Nanobody variants against a T9SS type A sorting domain-containing protein

The target was a T9SS type A sorting domain-containing protein from Bacteroidota.

Target sequence: MSSDTLYITNKTNGPLHAVISDKVTGSNVMTCELQPGPNEIAITALNSGAYMFCLSDDNNDIFYQQKIIRD

Starting nanobody, numbered sequentially along the chain: QVKLEESGGGLVQAGGSLRLSCAASERTDDIQFMAWFRQAPGAEREFVAFIVWEGGRTYYADSVKGRFTISRDNAKVTVYLQMNNLKREDTAVYFCAVSLSMLTTRKPESWDYWGQGTQVTVSS

Structure prediction before any mutation:
């Protein structure tokens, strides 16, 4: 089962800040920094459930967000 | 819409090789990832390999590492799957898939557009 990793490409020239939050509680459950180019985020530690994935730049402007499901 | 046209499937002896092709057309500037999946009879569609379109970084299922190679032709917007040392368990319908999203996974549900599939049959 390959649902344990998110693959995302940072097409900008600087780092982006990724936050994964639990959609039910709103709590941040993972944070990481994505360097330019391809990135891999292991989500093996997350329980099954619905999450929101959010990217922001250094100015905290939301660049991207997407619902994800961990099953 | 992205249109996908697969080719290259067939019947091959175990230990043999095949090369699959998948050409994309329409909205090709929006493509972020291209992949191969496969589905054996009675099984769920499973991940084989994908390529990050910009830069060409590749990822493989453990079961095919060292035997299969995914590659691309940027100008033709075409992805290839070179399959070497084929085994009976590689028998399946192989599907090309495209994702237009910045984020993907190895699950079929993360992929936006699919080809019709091409049959690969490996005889013992």
């Amino acid at each position: 089962m390959s649902s344990d990793t998110l693959y995302i490409t940072n097409k900008t020239n600087g780092p982006l800040h990724a936050v994964i939050s639990d959609k039910v509680t709103g709590s941040n459950v993972m944070t990481c920094e994505l360097q330019p180019g391809p990135n891999e985020i292991a989500i093996t530690a997350l329980n099954s459930g619905a999450y929101m994935f959010c990217l922001s730049d250094d100015n905290n402007d939301i660049f991207y967000q997407q619902k994800i499901i961990r099953d | 819409q992205v249109k996908l046209e697969e080719s290259g499937g067939g019947l091959v002896q175990a230990g043999g090789s095949l090369r699959l092709s998948c050409a994309a057309s329409e909205r090709t500037d929006d493509i972020q990832f291209m992949a191969w999946f496969r589905q054996a009879p009675g099984a769920e569609r499973e991940f084989v390999a994908f390529i990050v379109w910009e830069g060409g970084r590749t990822y493989y299922a453990d079961s095919v590492k060292g035997r299969f190679t995914i590659s691309r032709d940027n100008a033709k917007v075409t992805v290839y799957l070179q399959m070497n040392n084929l085994k009976r368990e590689d028998t399946a319908v192989y599907f090309c898939a495209v994702s237009l999203s910045m984020l993907t996974t190895r699950k079929p549900e993360s992929w936006d557009y699919w080809g019709q599939g091409t049959q690969v049959t490996v005889s013992s």

All structures and binding outcomes here were computed, and none was measured.

1. The first variant changed the binder's tyrosine 59 to serine, serine 101 to tyrosine and lysine 107 to arginine. In the starting design, the initial reference, Tyr59 lay against target Tyr7 and hydrogen-bonded to Glu40, Ser101 grazed Tyr64 and Gln66, and Lys107 met Ser3 and formed a salt bridge with Asp71. The binder bearing these changes was predicted to engage the target far less tightly than the reference. No reliable pose emerged, so contacts could not explain the loss.

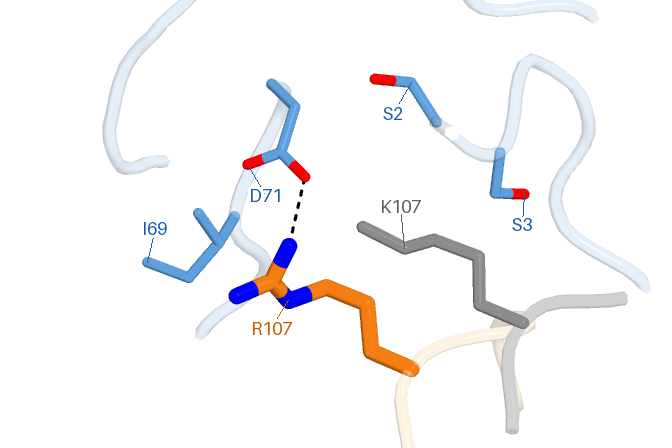
Lysine 107 to arginine near target Ser2, Ser3, Ile69 and Asp71, with the old side chain gray, the new one orange and target residues blue. Each close-up shows one of several predicted models, with close polar atoms joined by dashes; the text follows the consensus of the predictions, so the two can differ.

2. Binder lysine 107, the CDR3 partner of target Ser3 and Asp71, was changed to glutamine. Against the reference, this variant was predicted to bind tighter, and it became the new reference. Gln107 rested against target Ser2 and Ser3 and hydrogen-bonded to the Ser2 backbone. A neutral amide apparently suited this polar end of the target well enough to outweigh the lost salt bridge.

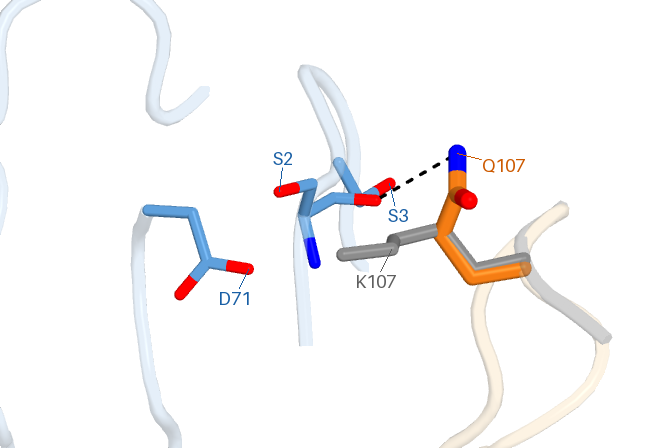
Lysine 107 to glutamine beside target Ser2, Ser3 and Asp71.

3. The binder changes were phenylalanine 50 to proline, leucine 103 to isoleucine and glutamine 107 to arginine. On the target, Phe50 had contacted Tyr7, Leu103 had sat among Leu6, Ile8, Phe53 and Gln66, and Gln107 had met Ser2 and Ser3. With these changes, engagement was expected to be severely impaired. The binder could not be placed with confidence. Proline may have disturbed the strand carrying position 50, though its effect was not isolated.

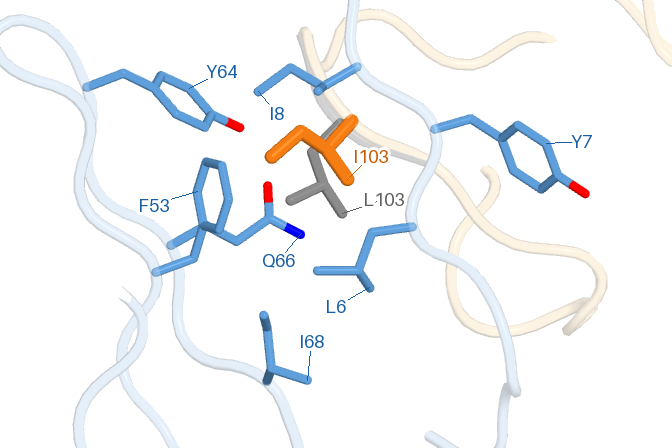
Leucine 103 to isoleucine, laid onto the earlier pose, near target Leu6, Ile8, Phe53 and Gln66.

4. Binder phenylalanine 33 went to tyrosine, tyrosine 59 to arginine and arginine 106 to tyrosine. Phe33 had brushed target Tyr7 and Thr9, Tyr59 had contacted Tyr7 and Glu40, and Arg106 had leaned on and hydrogen-bonded to Tyr7. The changes made predicted binding much weaker than the reference's. Yet Tyr33 hydrogen-bonded to target Thr9, Arg59 formed a salt bridge with Glu40, and both Arg59 and Tyr106 kept contact with Tyr7. These plausible contacts did not explain the result.

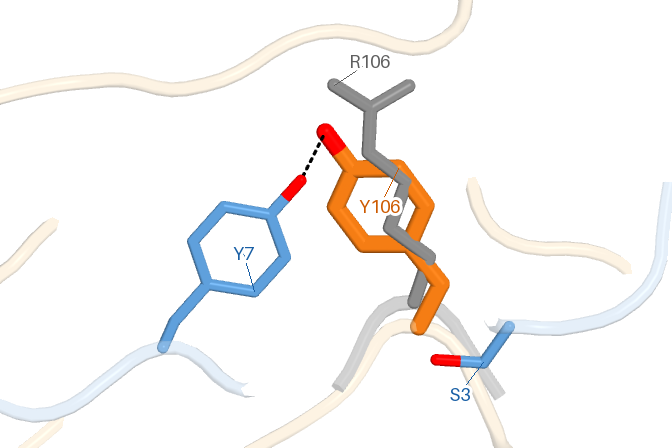
Arginine 106 to tyrosine beside target Ser3 and Tyr7.

5. This variant took binder phenylalanine 33 to leucine, phenylalanine 50 to tyrosine and tyrosine 59 to phenylalanine. The old rings had all bordered target Tyr7, Phe33 only faintly, and Tyr59 had also hydrogen-bonded to Glu40. The resulting binder was modelled as engaging far less tightly than the reference, and its pose was uncertain. Removing the hydroxyl at 59 or adding one at 50 may have upset the fit around Tyr7.

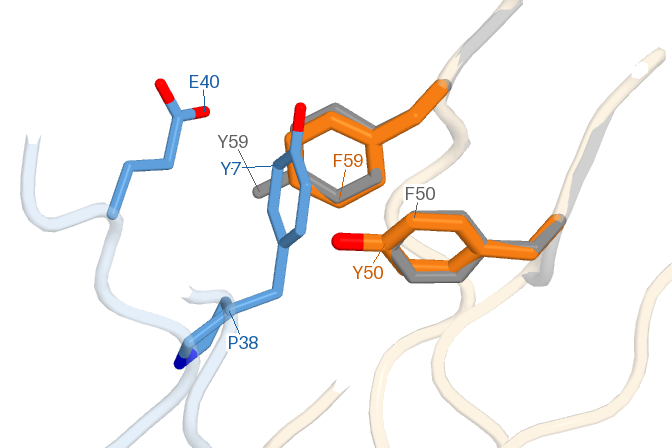
Tyrosine 59 to phenylalanine and phenylalanine 50 to tyrosine, laid onto the earlier pose, with target Tyr7, Pro38 and Glu40.

6. Binder phenylalanine 33 was changed to tyrosine, arginine 57 to leucine and threonine 105 to isoleucine. Phe33 had skimmed target Tyr7 and Thr9, Arg57 had rested on Pro38, and Thr105 on Ser3. Compared with the reference, the variant was computed to bind much more weakly. No dependable pose was available to suggest which change mattered.

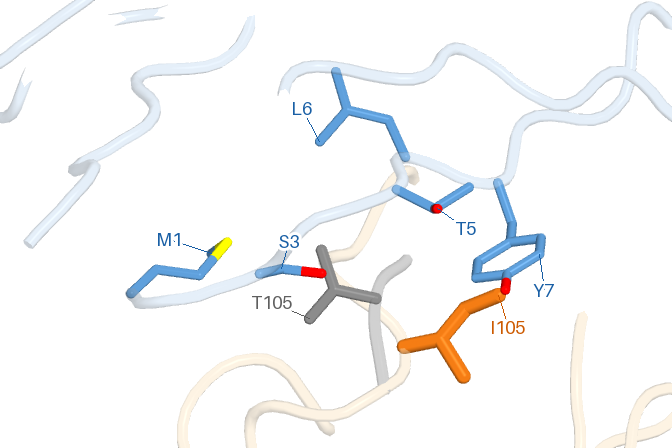
Threonine 105 to isoleucine, laid onto the earlier pose, near target Ser3, Thr5 and Tyr7.

7. In the binder's CDR3, serine 101 went to alanine, methionine 102 to leucine and leucine 103 to valine. Ser101 had grazed target Tyr64 and Gln66. Met102 had contacted Ile8, Phe63 and Tyr64 and paired backbones with Thr9, while Leu103 had met Leu6, Ile8, Phe53 and Gln66. With these changes, engagement was expected to be enhanced, and the variant became the reference. Ala101 stayed peripheral. Leu102 kept only Tyr64 as a partner, adding a backbone hydrogen bond to it. Val103 retained its predecessor's contacts, reached target Ile68 and made a backbone hydrogen bond to Gln66, while binder Glu54 gained packing against target Lys11. The shorter side chains may have let the loop settle closer to the hydrophobic strand surface, but no single change could be credited.

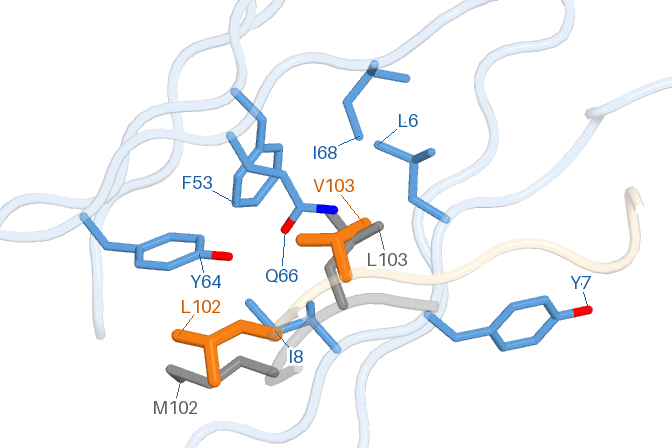
Leucine 103 to valine and methionine 102 to leucine among target Leu6, Ile8, Phe53, Tyr64, Gln66 and Ile68.

8. Binder phenylalanine 50, which lay against target Tyr7, was changed to aspartate. This made predicted binding much weaker than the reference's. The binder adopted a different pose, in which Asp50 had no lasting contact with the target. A small, charged side chain probably could not replace the ring's packing against Tyr7.

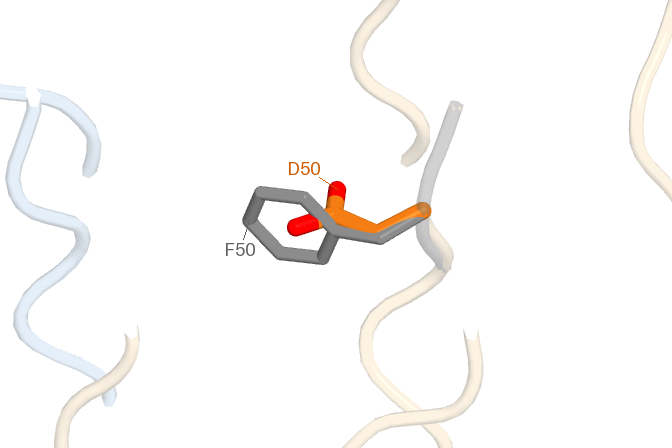
Phenylalanine 50 to aspartate, with the old binder laid onto the new pose and no target residue near enough to draw.

9. Binder threonine 104, whose backbone hydrogen-bonded to that of target Tyr7, was changed to serine. The binder bearing Ser104 was predicted to engage far less tightly than the reference. The backbone bond persisted, so the contacts did not account for the drop. Threonine's branched side chain favors an extended backbone and may have helped hold the loop in shape.

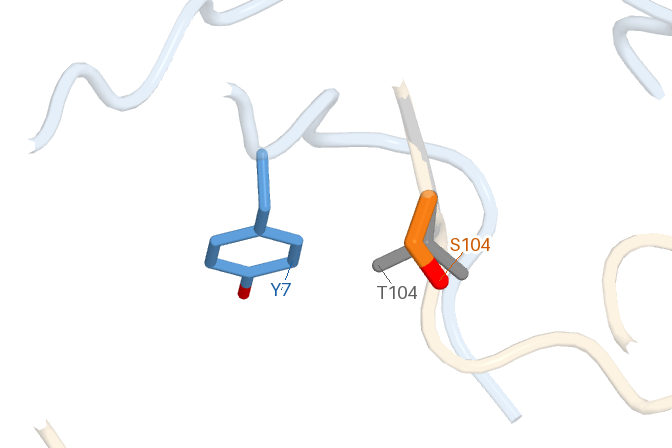
Threonine 104 to serine beside target Tyr7.

10. The binder changes were arginine 57 to valine, alanine 101 to isoleucine and valine 103 to serine. Arg57 had touched target Pro38 and formed a salt bridge with Glu40, Ala101 had skimmed Tyr64 and Gln66, and Val103 had occupied the patch around Phe53. Against the reference, the variant was predicted to bind much more weakly. The pose shifted: Val57 kept only Pro38, Ile101 remained marginal, and Ser103 met target Leu6 and Ile8 and hydrogen-bonded to Tyr64, but left Phe53, Gln66 and Ile68. Binder Glu54 lost its packing on Lys11, and Leu102 its bond to Tyr64. Losing a charge pair and placing a polar group on a hydrophobic patch may both have contributed.

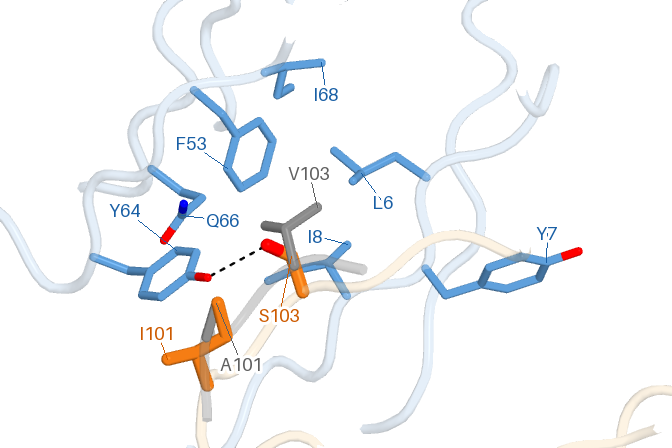
Valine 103 to serine and alanine 101 to isoleucine near target Leu6, Ile8, Phe53, Tyr64 and Gln66.

11. Binder arginine 57, the partner of target Pro38 and Glu40, was changed to glycine. With this change, engagement was expected to be impaired relative to the reference. Gly57 made no persistent contact, and binder Val103 lost touch with target Ile68. Arginine's reach and positive charge probably helped secure CDR2 beside the acidic Glu40.

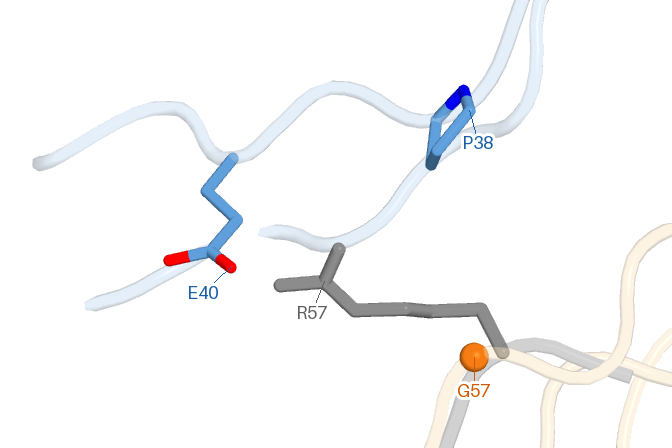
Arginine 57 to glycine beside target Pro38 and Glu40.

12. Binder alanine 101 went to glycine, threonine 104 to histidine and glutamine 107 to leucine. Ala101 had brushed target Tyr64 and Gln66, Thr104 had paired with the Tyr7 backbone, and Gln107 had rested on Ser2 and Ser3. The changes made computed binding much weaker than the reference's. Gly101 stayed marginal, His104 kept the backbone bond and added packing against Tyr7, and Leu107 held only Ser3. Binder Leu102 gained a backbone bond to target Gln66, while Val103 lost Ile68. These modest differences hardly explained so large a loss, which may have reflected a less well-ordered loop.

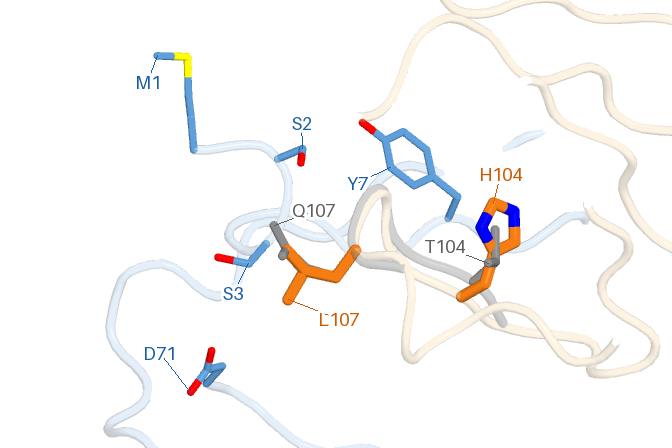
Glutamine 107 to leucine and threonine 104 to histidine near target Ser2, Ser3, Tyr7 and Asp71.

13. This variant took binder arginine 57 to aspartate, tyrosine 59 to isoleucine and leucine 102 to isoleucine. Arg57 and Tyr59 had both bonded to target Glu40, and Leu102 to Tyr64. The resulting binder was modelled as engaging far less tightly than the reference. Asp57 and Ile59 touched target Pro38 and Tyr7 respectively, but neither held Glu40. Ile102 kept Tyr64 and added Ile8, while binder Val103 lost packing on Gln66 and Ile68. Releasing Glu40 and putting a like charge near it was a plausible cause.

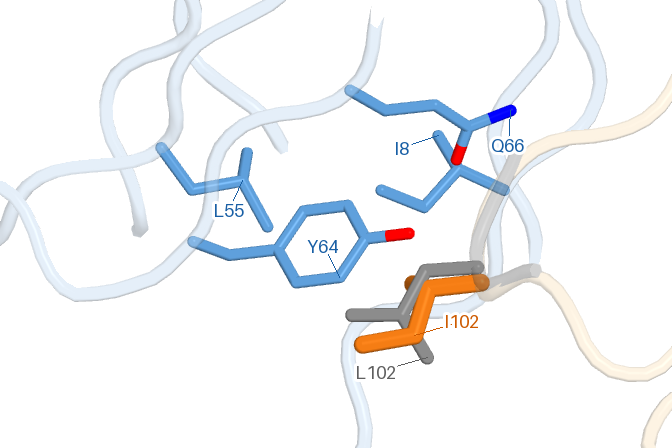
Leucine 102 to isoleucine among target Ile8, Leu55, Tyr64 and Gln66.

14. Binder phenylalanine 33 was changed to asparagine, phenylalanine 50 to aspartate and leucine 102 to methionine. Phe33 had grazed target Tyr7, Phe50 had pressed against it, and Leu102 had held Tyr64. Compared with the reference, the variant was predicted to bind much more weakly. Its placement was unresolved. Asp50 had been damaging alone and may have sufficed here.

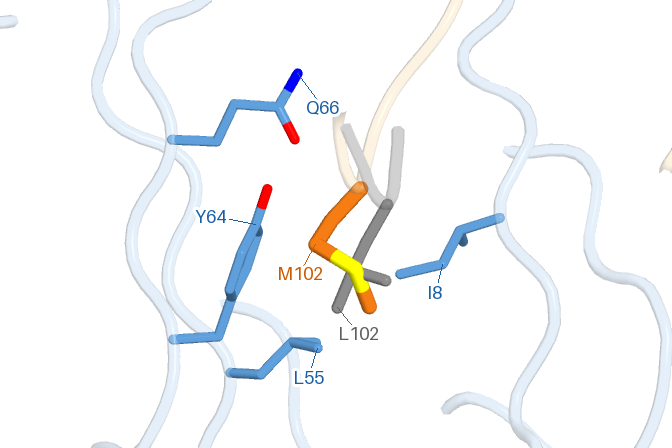
Leucine 102 to methionine, laid onto the earlier pose, near target Ile8, Leu55, Tyr64 and Gln66.

15. Binder phenylalanine 50, the neighbor of target Tyr7, was changed to isoleucine. With this change, engagement was expected to fall far below the reference's. No trustworthy pose was found. Hydrophobicity alone seemed insufficient, suggesting that the flat ring's shape mattered.

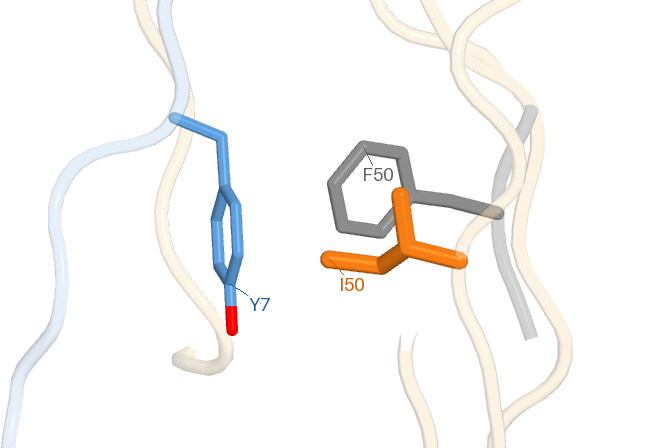
Phenylalanine 50 to isoleucine beside target Tyr7.

16. The binder changes were tyrosine 59 to arginine, threonine 104 to phenylalanine and glutamine 107 to threonine. Tyr59 had contacted target Tyr7 and Glu40, Thr104 the Tyr7 backbone, and Gln107 Ser2 and Ser3. Together the changes made predicted binding much weaker than the reference's. The pose was too uncertain for contacts to supply a reason.

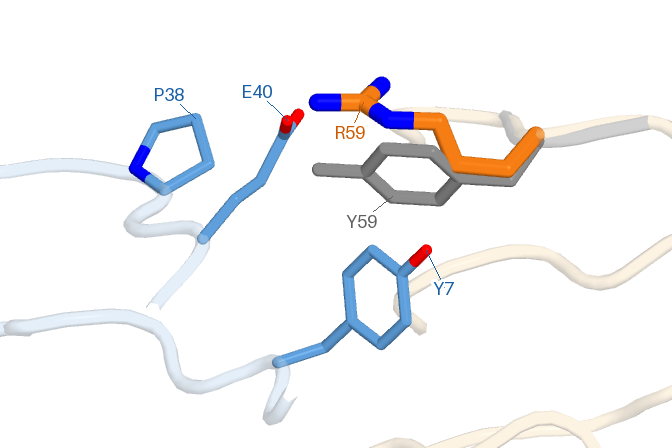
Tyrosine 59 to arginine, laid onto the earlier pose, near target Tyr7, Pro38 and Glu40.

The best design was variant 7, carrying serine 101 to alanine, methionine 102 to leucine, leucine 103 to valine and the earlier lysine 107 to glutamine. It was predicted to bind far more tightly than the starting nanobody, with a confidently modelled interface.

Final sequence: QVKLEESGGGLVQAGGSLRLSCAASERTDDIQFMAWFRQAPGAEREFVAFIVWEGGRTYYADSVKGRFTISRDNAKVTVYLQMNNLKREDTAVYFCAVSLALVTTRQPESWDYWGQGTQVTVSS

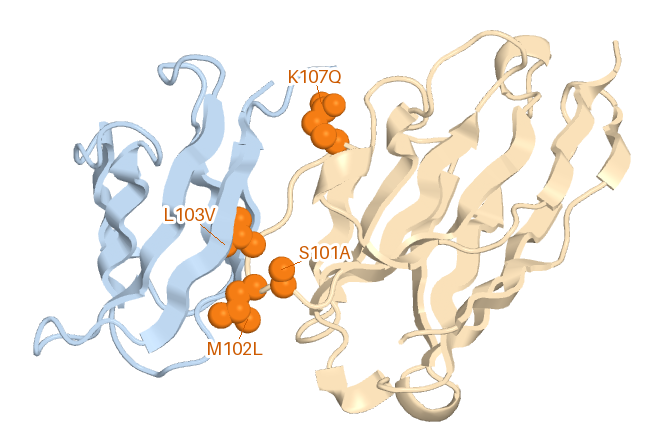
The whole final complex, with the target pale blue, the binder pale orange and side chains that differ from the start as orange spheres.

The predictions favored a CDR3 with compact nonpolar residues at 101 to 103, tested as a set, placing Leu102 on target Tyr64 and Val103 on Leu6, Ile8, Phe53 and Ile68. They also favored threonine at 104, paired with the target's Tyr7 backbone, and neutral, polar glutamine over lysine at 107. Around target Tyr7, the preferred binder kept aromatic Phe50 and Tyr59 and hydrogen-bonding Arg106. Its charges complemented the target's, with Arg57 facing Glu40, and Glu54, alongside Gln32, facing Lys11.

The clearest things to avoid, each predicted to weaken binding by itself, were aspartate or isoleucine at binder position 50, serine at 104 and, less severely, glycine at 57. Replacing Phe33 or Tyr59, or putting serine at 103, was also disfavored, though only ever in company with other changes.